The target is a DUF4087 domain-containing protein from an unclassified member of the Cyanobacteriota.

Target sequence, possibly a single domain: MNQKLIKTLGLWVGLMIFSGSPAYAVEKRCGWIDNPTPANWFLTDRNNTWTISAQGGYQAKGMDKIPDVTTGQFIKTNGNYGYACGCMNVTTDKRKKRIIQIQSFTQLKLNQCRTDRSLPPR

Starting nanobody, numbered sequentially along the chain: QVQLVESGGGLVQPGGSLRLSCAASGSIPPPHAAGWYRQAPGEQRESVASMDSRDKTDYADSVKGRFTISRDNAKNTVALQMNSLKPEDTAVYYCHAFMFVDHYIKFYWGQGTQVTVSS

All structures and outcomes here are computed predictions, and none comes from a laboratory measurement.

## Positions 54 and 107

With threonine in place of the binder's Arg54 and tyrosine in place of its Phe107, the design ranks lower than the start. Arg54 only grazes the target's Gly56, while Phe107, in CDR3, rests against the target's Asp34 and Pro36. The variant cannot be placed reliably, and neither mutation can be blamed separately.

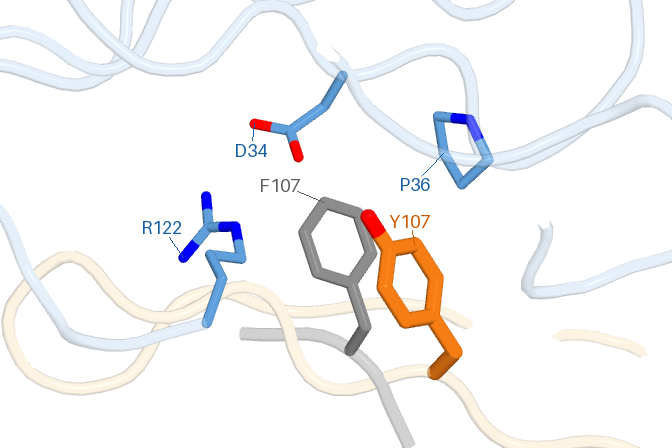
Tyrosine in place of Phe107 near the target's Asp34, Pro36 and Arg122, with the old side chain gray, the new one orange and target residues blue. The close-ups each come from a single predicted structure, whose polar contacts are dashed; only those that persist from model to model count as bonds in the text.

## Position 107

Glutamate in place of the binder's Phe107 brings a large predicted loss. No dependable pose emerges, but the swap plausibly removes a ring suited to the target's Pro36 and puts a negative charge beside its Asp34.

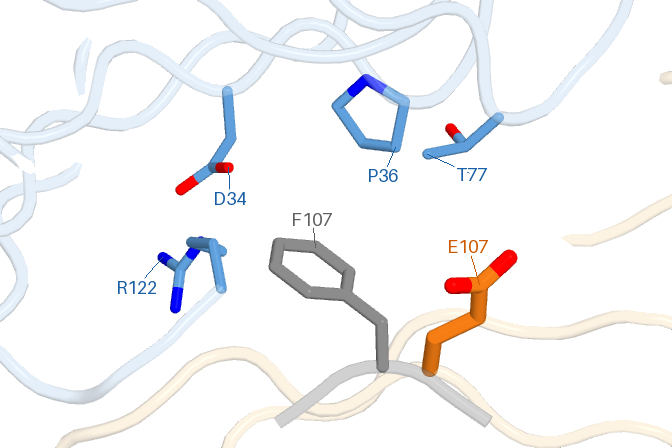
Glutamate in place of Phe107, with the target's Asp34, Pro36, Thr77 and Arg122.

## Position 33

Arginine in place of Ala33, in the binder's CDR1, ranks far lower. The alanine just brushes the target's Gln55. The variant's placement is uncertain, and there may be too little room for a long, charged side chain.

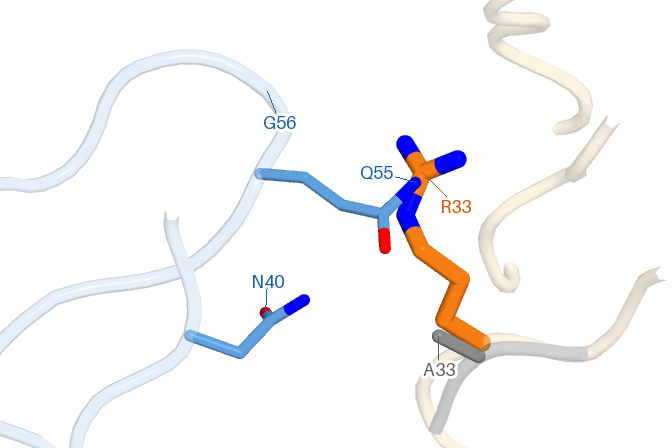
Arginine in place of Ala33, overlaid on the earlier pose near the target's Asn40, Gln55 and Gly56.

## Positions 56 and 104

Asparagine in place of the binder's Lys56, together with arginine in place of its Tyr104, gives a large predicted gain. In CDR2, Lys56 hardly reaches the target's Gly56, whereas Asn56 lies against the target's Gln55 and Gly56 and forms a backbone hydrogen bond with Gln55. In CDR3, Tyr104 touches the target's Thr44, Asn47, Asn48 and Pro120 and hydrogen-bonds to the backbone of Asp45 and Arg46. Arg104 trades all this for contact with the target's Pro121.

The pose shifts too. The binder's His32 meets the target's Phe42, and its Tyr37 and Ser50 gain hydrogen bonds to Asn78 and Gln55, respectively. Tyr37 leaves the target's Thr37, and the binder's His103 loses some hydrogen bonding. The gain may reflect this overall reseating, and both mutations carry forward.

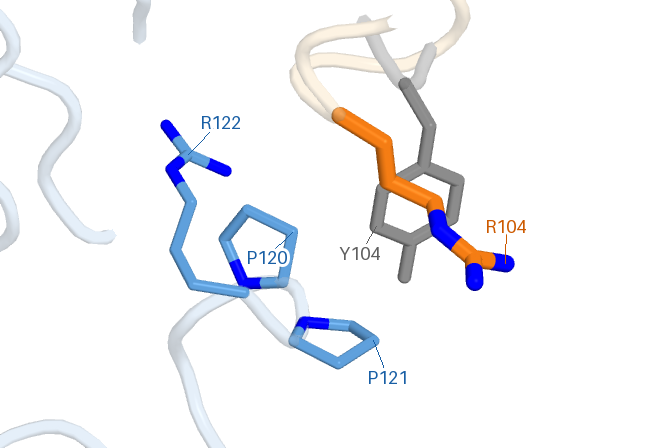
Arginine in place of Tyr104 near the target's Pro120, Pro121 and Arg122, with the old binder overlaid on the new pose.

## Positions 57 and 98

For valine in place of the binder's Thr57 and methionine in place of its Phe98, the predicted effect is strongly negative. Thr57 only skims the target's Gln55, but Phe98 sits against its Pro36, Thr37, Asn40 and Phe42. Losing that ring is the likelier cause, though the mutations come together and the resulting pose is unreliable.

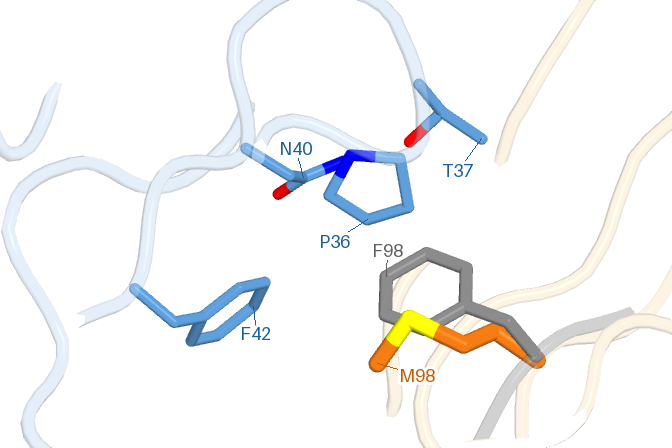
Methionine in place of Phe98, overlaid on the earlier pose with the target's Pro36, Thr37, Asn40 and Phe42.

## Position 53

Asparagine in place of the binder's Ser53 ranks far below the best design so far. This CDR2 serine has no consistent contact with the target, and the variant has no trustworthy placement, so contacts do not explain the result.

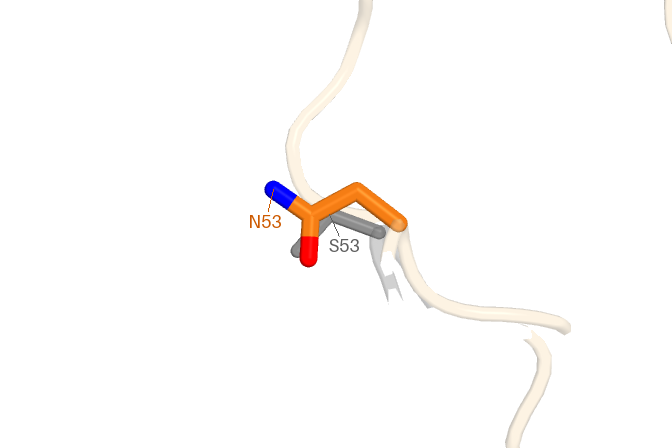
Asparagine in place of Ser53, overlaid on the earlier pose, with no target residue close enough to draw.

## Positions 100 and 107

A large predicted loss follows from isoleucine in place of the binder's Phe100 and methionine in place of its Phe107. Phe100 covers the target's Phe42 and Thr49, and Phe107 now lies on its Pro36 and Thr77. The variant's pose is unresolved. Both replacements are hydrophobic, which hints that flat aromatic shape matters at one or both sites.

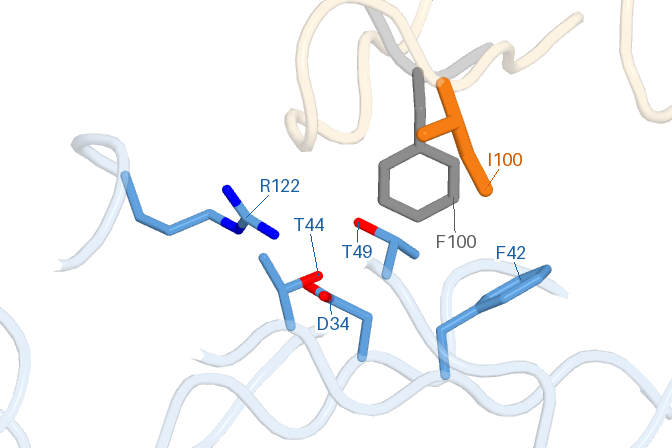
Isoleucine in place of Phe100, with the target's Asp34, Phe42, Thr44, Thr49 and Arg122.

## Positions 100 and 104

Isoleucine in place of the binder's Phe100, this time with asparagine in place of its Arg104, ranks much lower. Ile100 still touches the target's Phe42 and Thr49. Asn104 exchanges the target's Pro121 for Pro120 and hydrogen-bonds to its Arg122. Nearby, the binder's His103 loses its backbone bond to Arg122, and its Ile105 slips from the target's Pro36 to Asp34. A new hydrogen bond may not repay a disturbed CDR3.

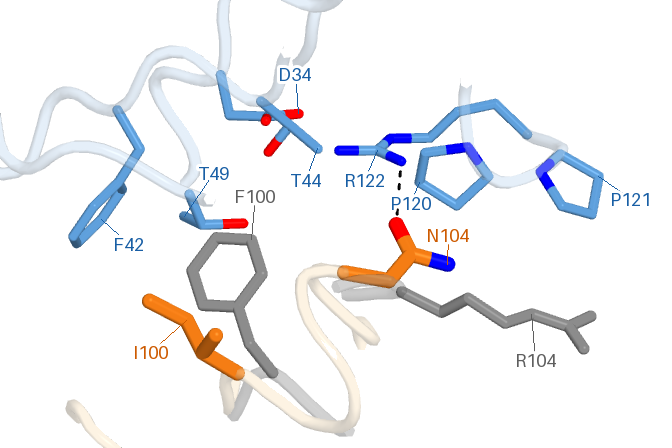
Isoleucine in place of Phe100 and asparagine in place of Arg104, with target residues including Phe42, Thr49, Pro120 and Arg122.

## Positions 32 and 52

With phenylalanine in place of the binder's His32 and threonine in place of its Asp52, the predicted effect is sharply negative. His32 leans on the target's Phe42, and Asp52 on its Gln55. Either contact could be upset, but the variant's position is too uncertain to tell.

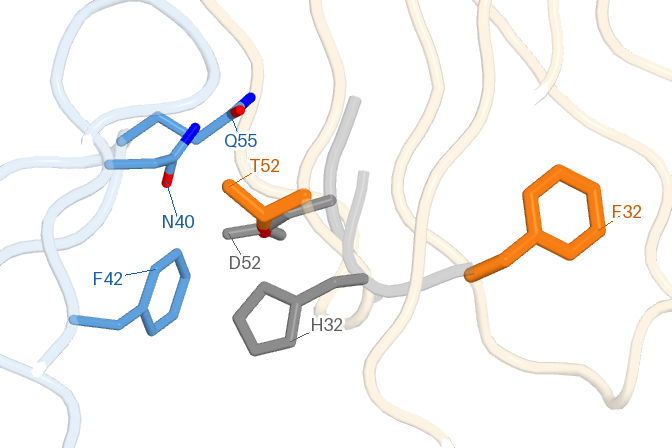
Phenylalanine in place of His32 and threonine in place of Asp52, overlaid on the earlier pose with the target's Asn40, Phe42 and Gln55.

## Position 58

Leucine in place of Asp58, in the binder's CDR2, ranks far higher. Aspartate touches only the target's Gln55, while leucine keeps that contact and also reaches Pro38. A nonpolar side chain probably suits the proline ring and avoids the cost of partly burying a charge. Leu58 joins Asn56 and Arg104 in the best design so far.

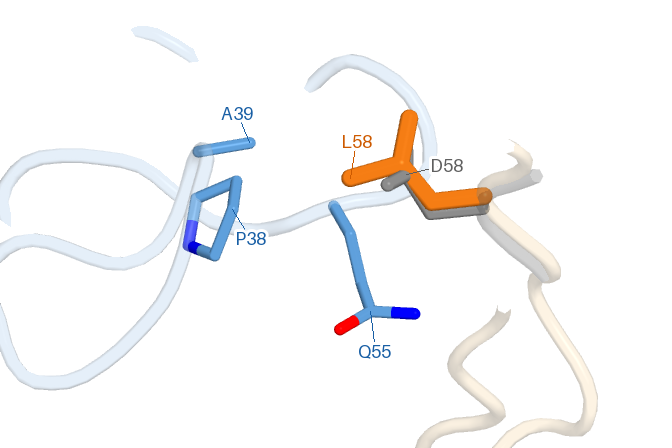
Leucine in place of Asp58, with the target's Pro38, Ala39 and Gln55.

## Positions 50 and 58

Histidine in place of the binder's Ser50 and alanine in place of its Leu58 produce a large predicted loss. Ser50 hydrogen-bonds to the target's Gln55, and Leu58 spans its Pro38 and Gln55. No reliable pose results. Histidine may crowd the glutamine, alanine may be too short to reach the proline, or both.

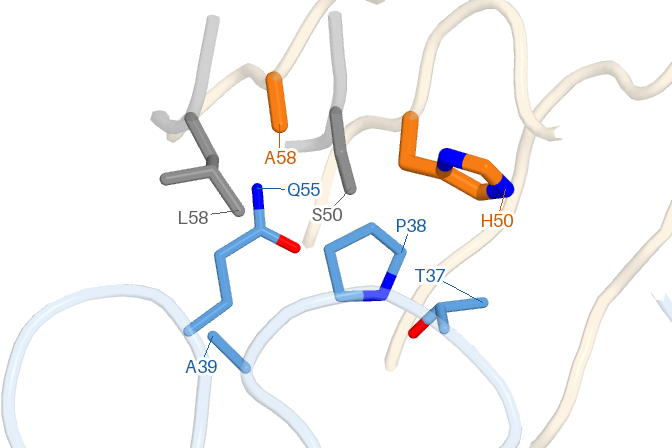
Histidine in place of Ser50 and alanine in place of Leu58, with the target's Thr37, Pro38, Ala39 and Gln55.

## Position 32

Tyrosine in place of the binder's His32 ranks lower. Both rings rest on the target's Phe42, so the contacts offer no explanation, although the smaller histidine may fit more comfortably.

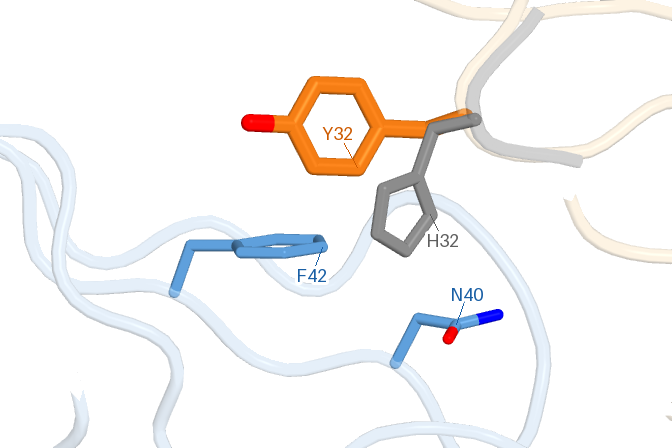
Tyrosine in place of His32, with the target's Asn40 and Phe42.

## Positions 32 and 103

The design with valine in place of the binder's His32 and serine in place of its His103 ranks far lower. Val32 keeps only faint contact with the target's Phe42. His103 touches the target's Asn48 and hydrogen-bonds to its Thr49 and Arg122, whereas Ser103 merely grazes that region. Both replacements seem too short to fill their sites.

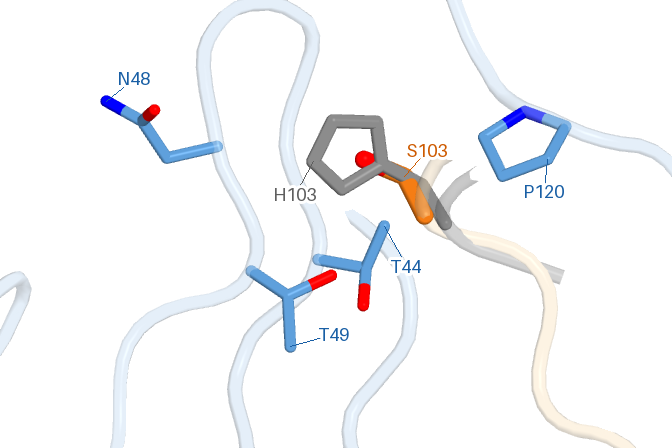
Serine in place of His103, with the target's Thr44, Asn48, Thr49 and Pro120.

## Position 51

Proline in place of the binder's Met51 has a strongly negative predicted effect. It touches the target's Gln55 more firmly than methionine does, but the pose shifts and the binder's Ser50 and Asp52 lose their hold on that glutamine. Proline is rigid and lacks a backbone NH, so it may distort CDR2. New hydrogen bonds from the binder's His103 and Arg104 to the target's backbone apparently do not compensate.

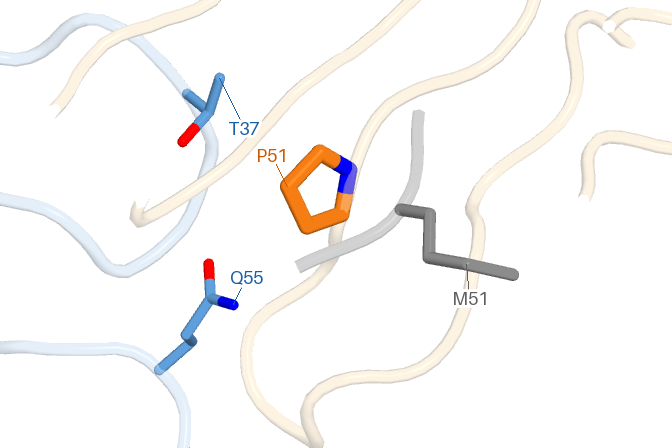
Proline in place of Met51 near the target's Thr37 and Gln55, with the old binder overlaid on the new pose.

## Position 58 again

Asparagine in place of the binder's Leu58 is a large predicted loss. Its pose is uncertain, but it is close to leucine in size and, like the original aspartate, polar. This suggests that nonpolar contact with the target's Pro38 matters more than simply removing a charge.

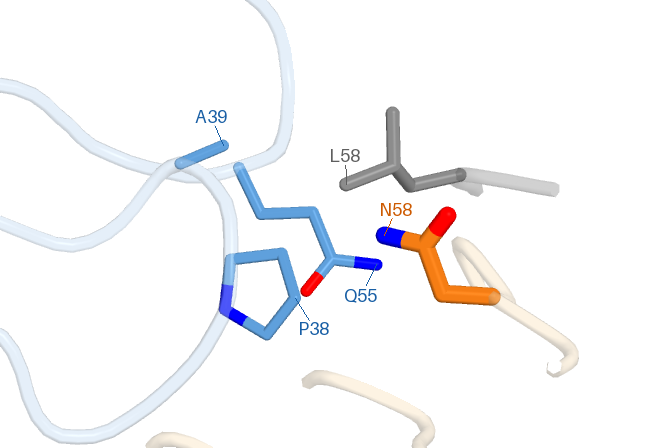
Asparagine in place of Leu58, with the target's Pro38, Ala39 and Gln55.

## Positions 33 and 103

Valine in place of the binder's Ala33, with arginine in place of its His103, yields a predicted gain. Val33 lightly touches the target's Thr37 and Asn40 as well as Gln55. Arg103 gives up histidine's bonds to the target's Thr49 but keeps its contacts with Asn48 and Arg122. It also lies along the target's Thr44 and Pro120 and hydrogen-bonds to the backbone of Asp45 and Ser118. Meanwhile, the binder's Phe98 loses touch with the target's Asn40. Arginine's reach toward backbone carbonyls is a plausible source of the gain, though valine may contribute, and both mutations are kept.

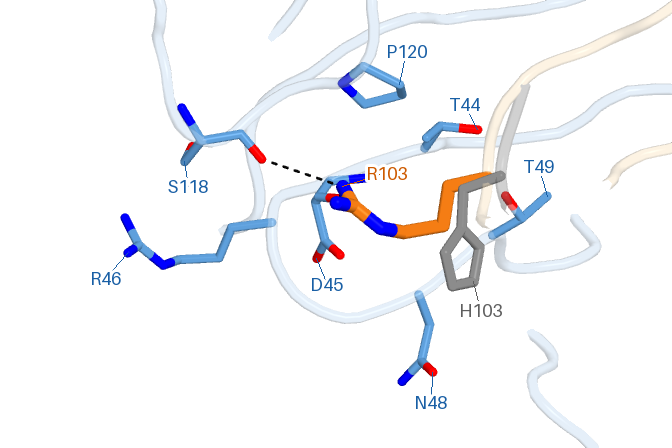
Arginine in place of His103, with target residues including Thr44, Asp45, Asn48, Ser118 and Pro120.

## The resulting design

The best design overall carries Val33, Asn56, Leu58, Arg103 and Arg104. It ranks far higher than the start, and its interface is predicted with confidence.

Final sequence: QVQLVESGGGLVQPGGSLRLSCAASGSIPPPHVAGWYRQAPGEQRESVASMDSRDNTLYADSVKGRFTISRDNAKNTVALQMNSLKPEDTAVYYCHAFMFVDRRIKFYWGQGTQVTVSS

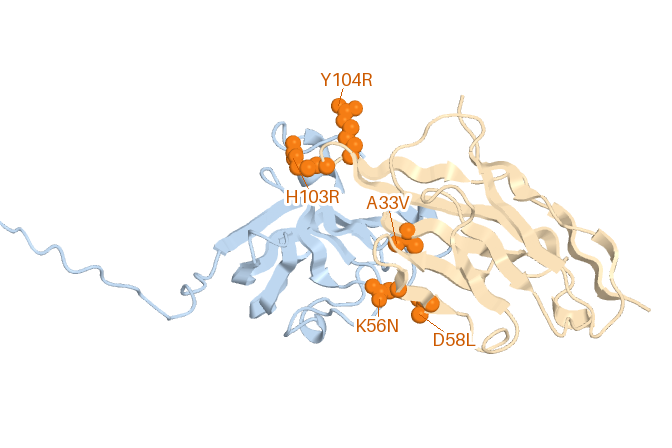
The final complex, with the target pale blue, the binder pale orange and side chains that differ from the start as orange spheres.

The predictions favor a binder with phenylalanines at 98, 100 and 107, covering the target surface around Pro36 and Phe42, and histidine at 32 beside them. Around the target's Gln55, they favor the binder's small, polar Ser50, Asp52 and Asn56, with nonpolar Leu58 reaching the target's Pro38. Binder position 103 appears to suit a long hydrogen-bond donor that can reach the backbone of the target's Asp45 and Ser118, while Arg104 rests on the target's Pro121. The framework's Tyr37 and Trp109 meet the target's Asn78 in the final model, though neither is varied.

On the binder, the predictions argue against glutamate at 107, arginine at 33, proline at 51, tyrosine at 32, asparagine at 53 and polar residues at 58. Replacing the CDR3 phenylalanines with aliphatic side chains, or shortening residue 103, also looks unfavorable, though that evidence comes only from paired mutations.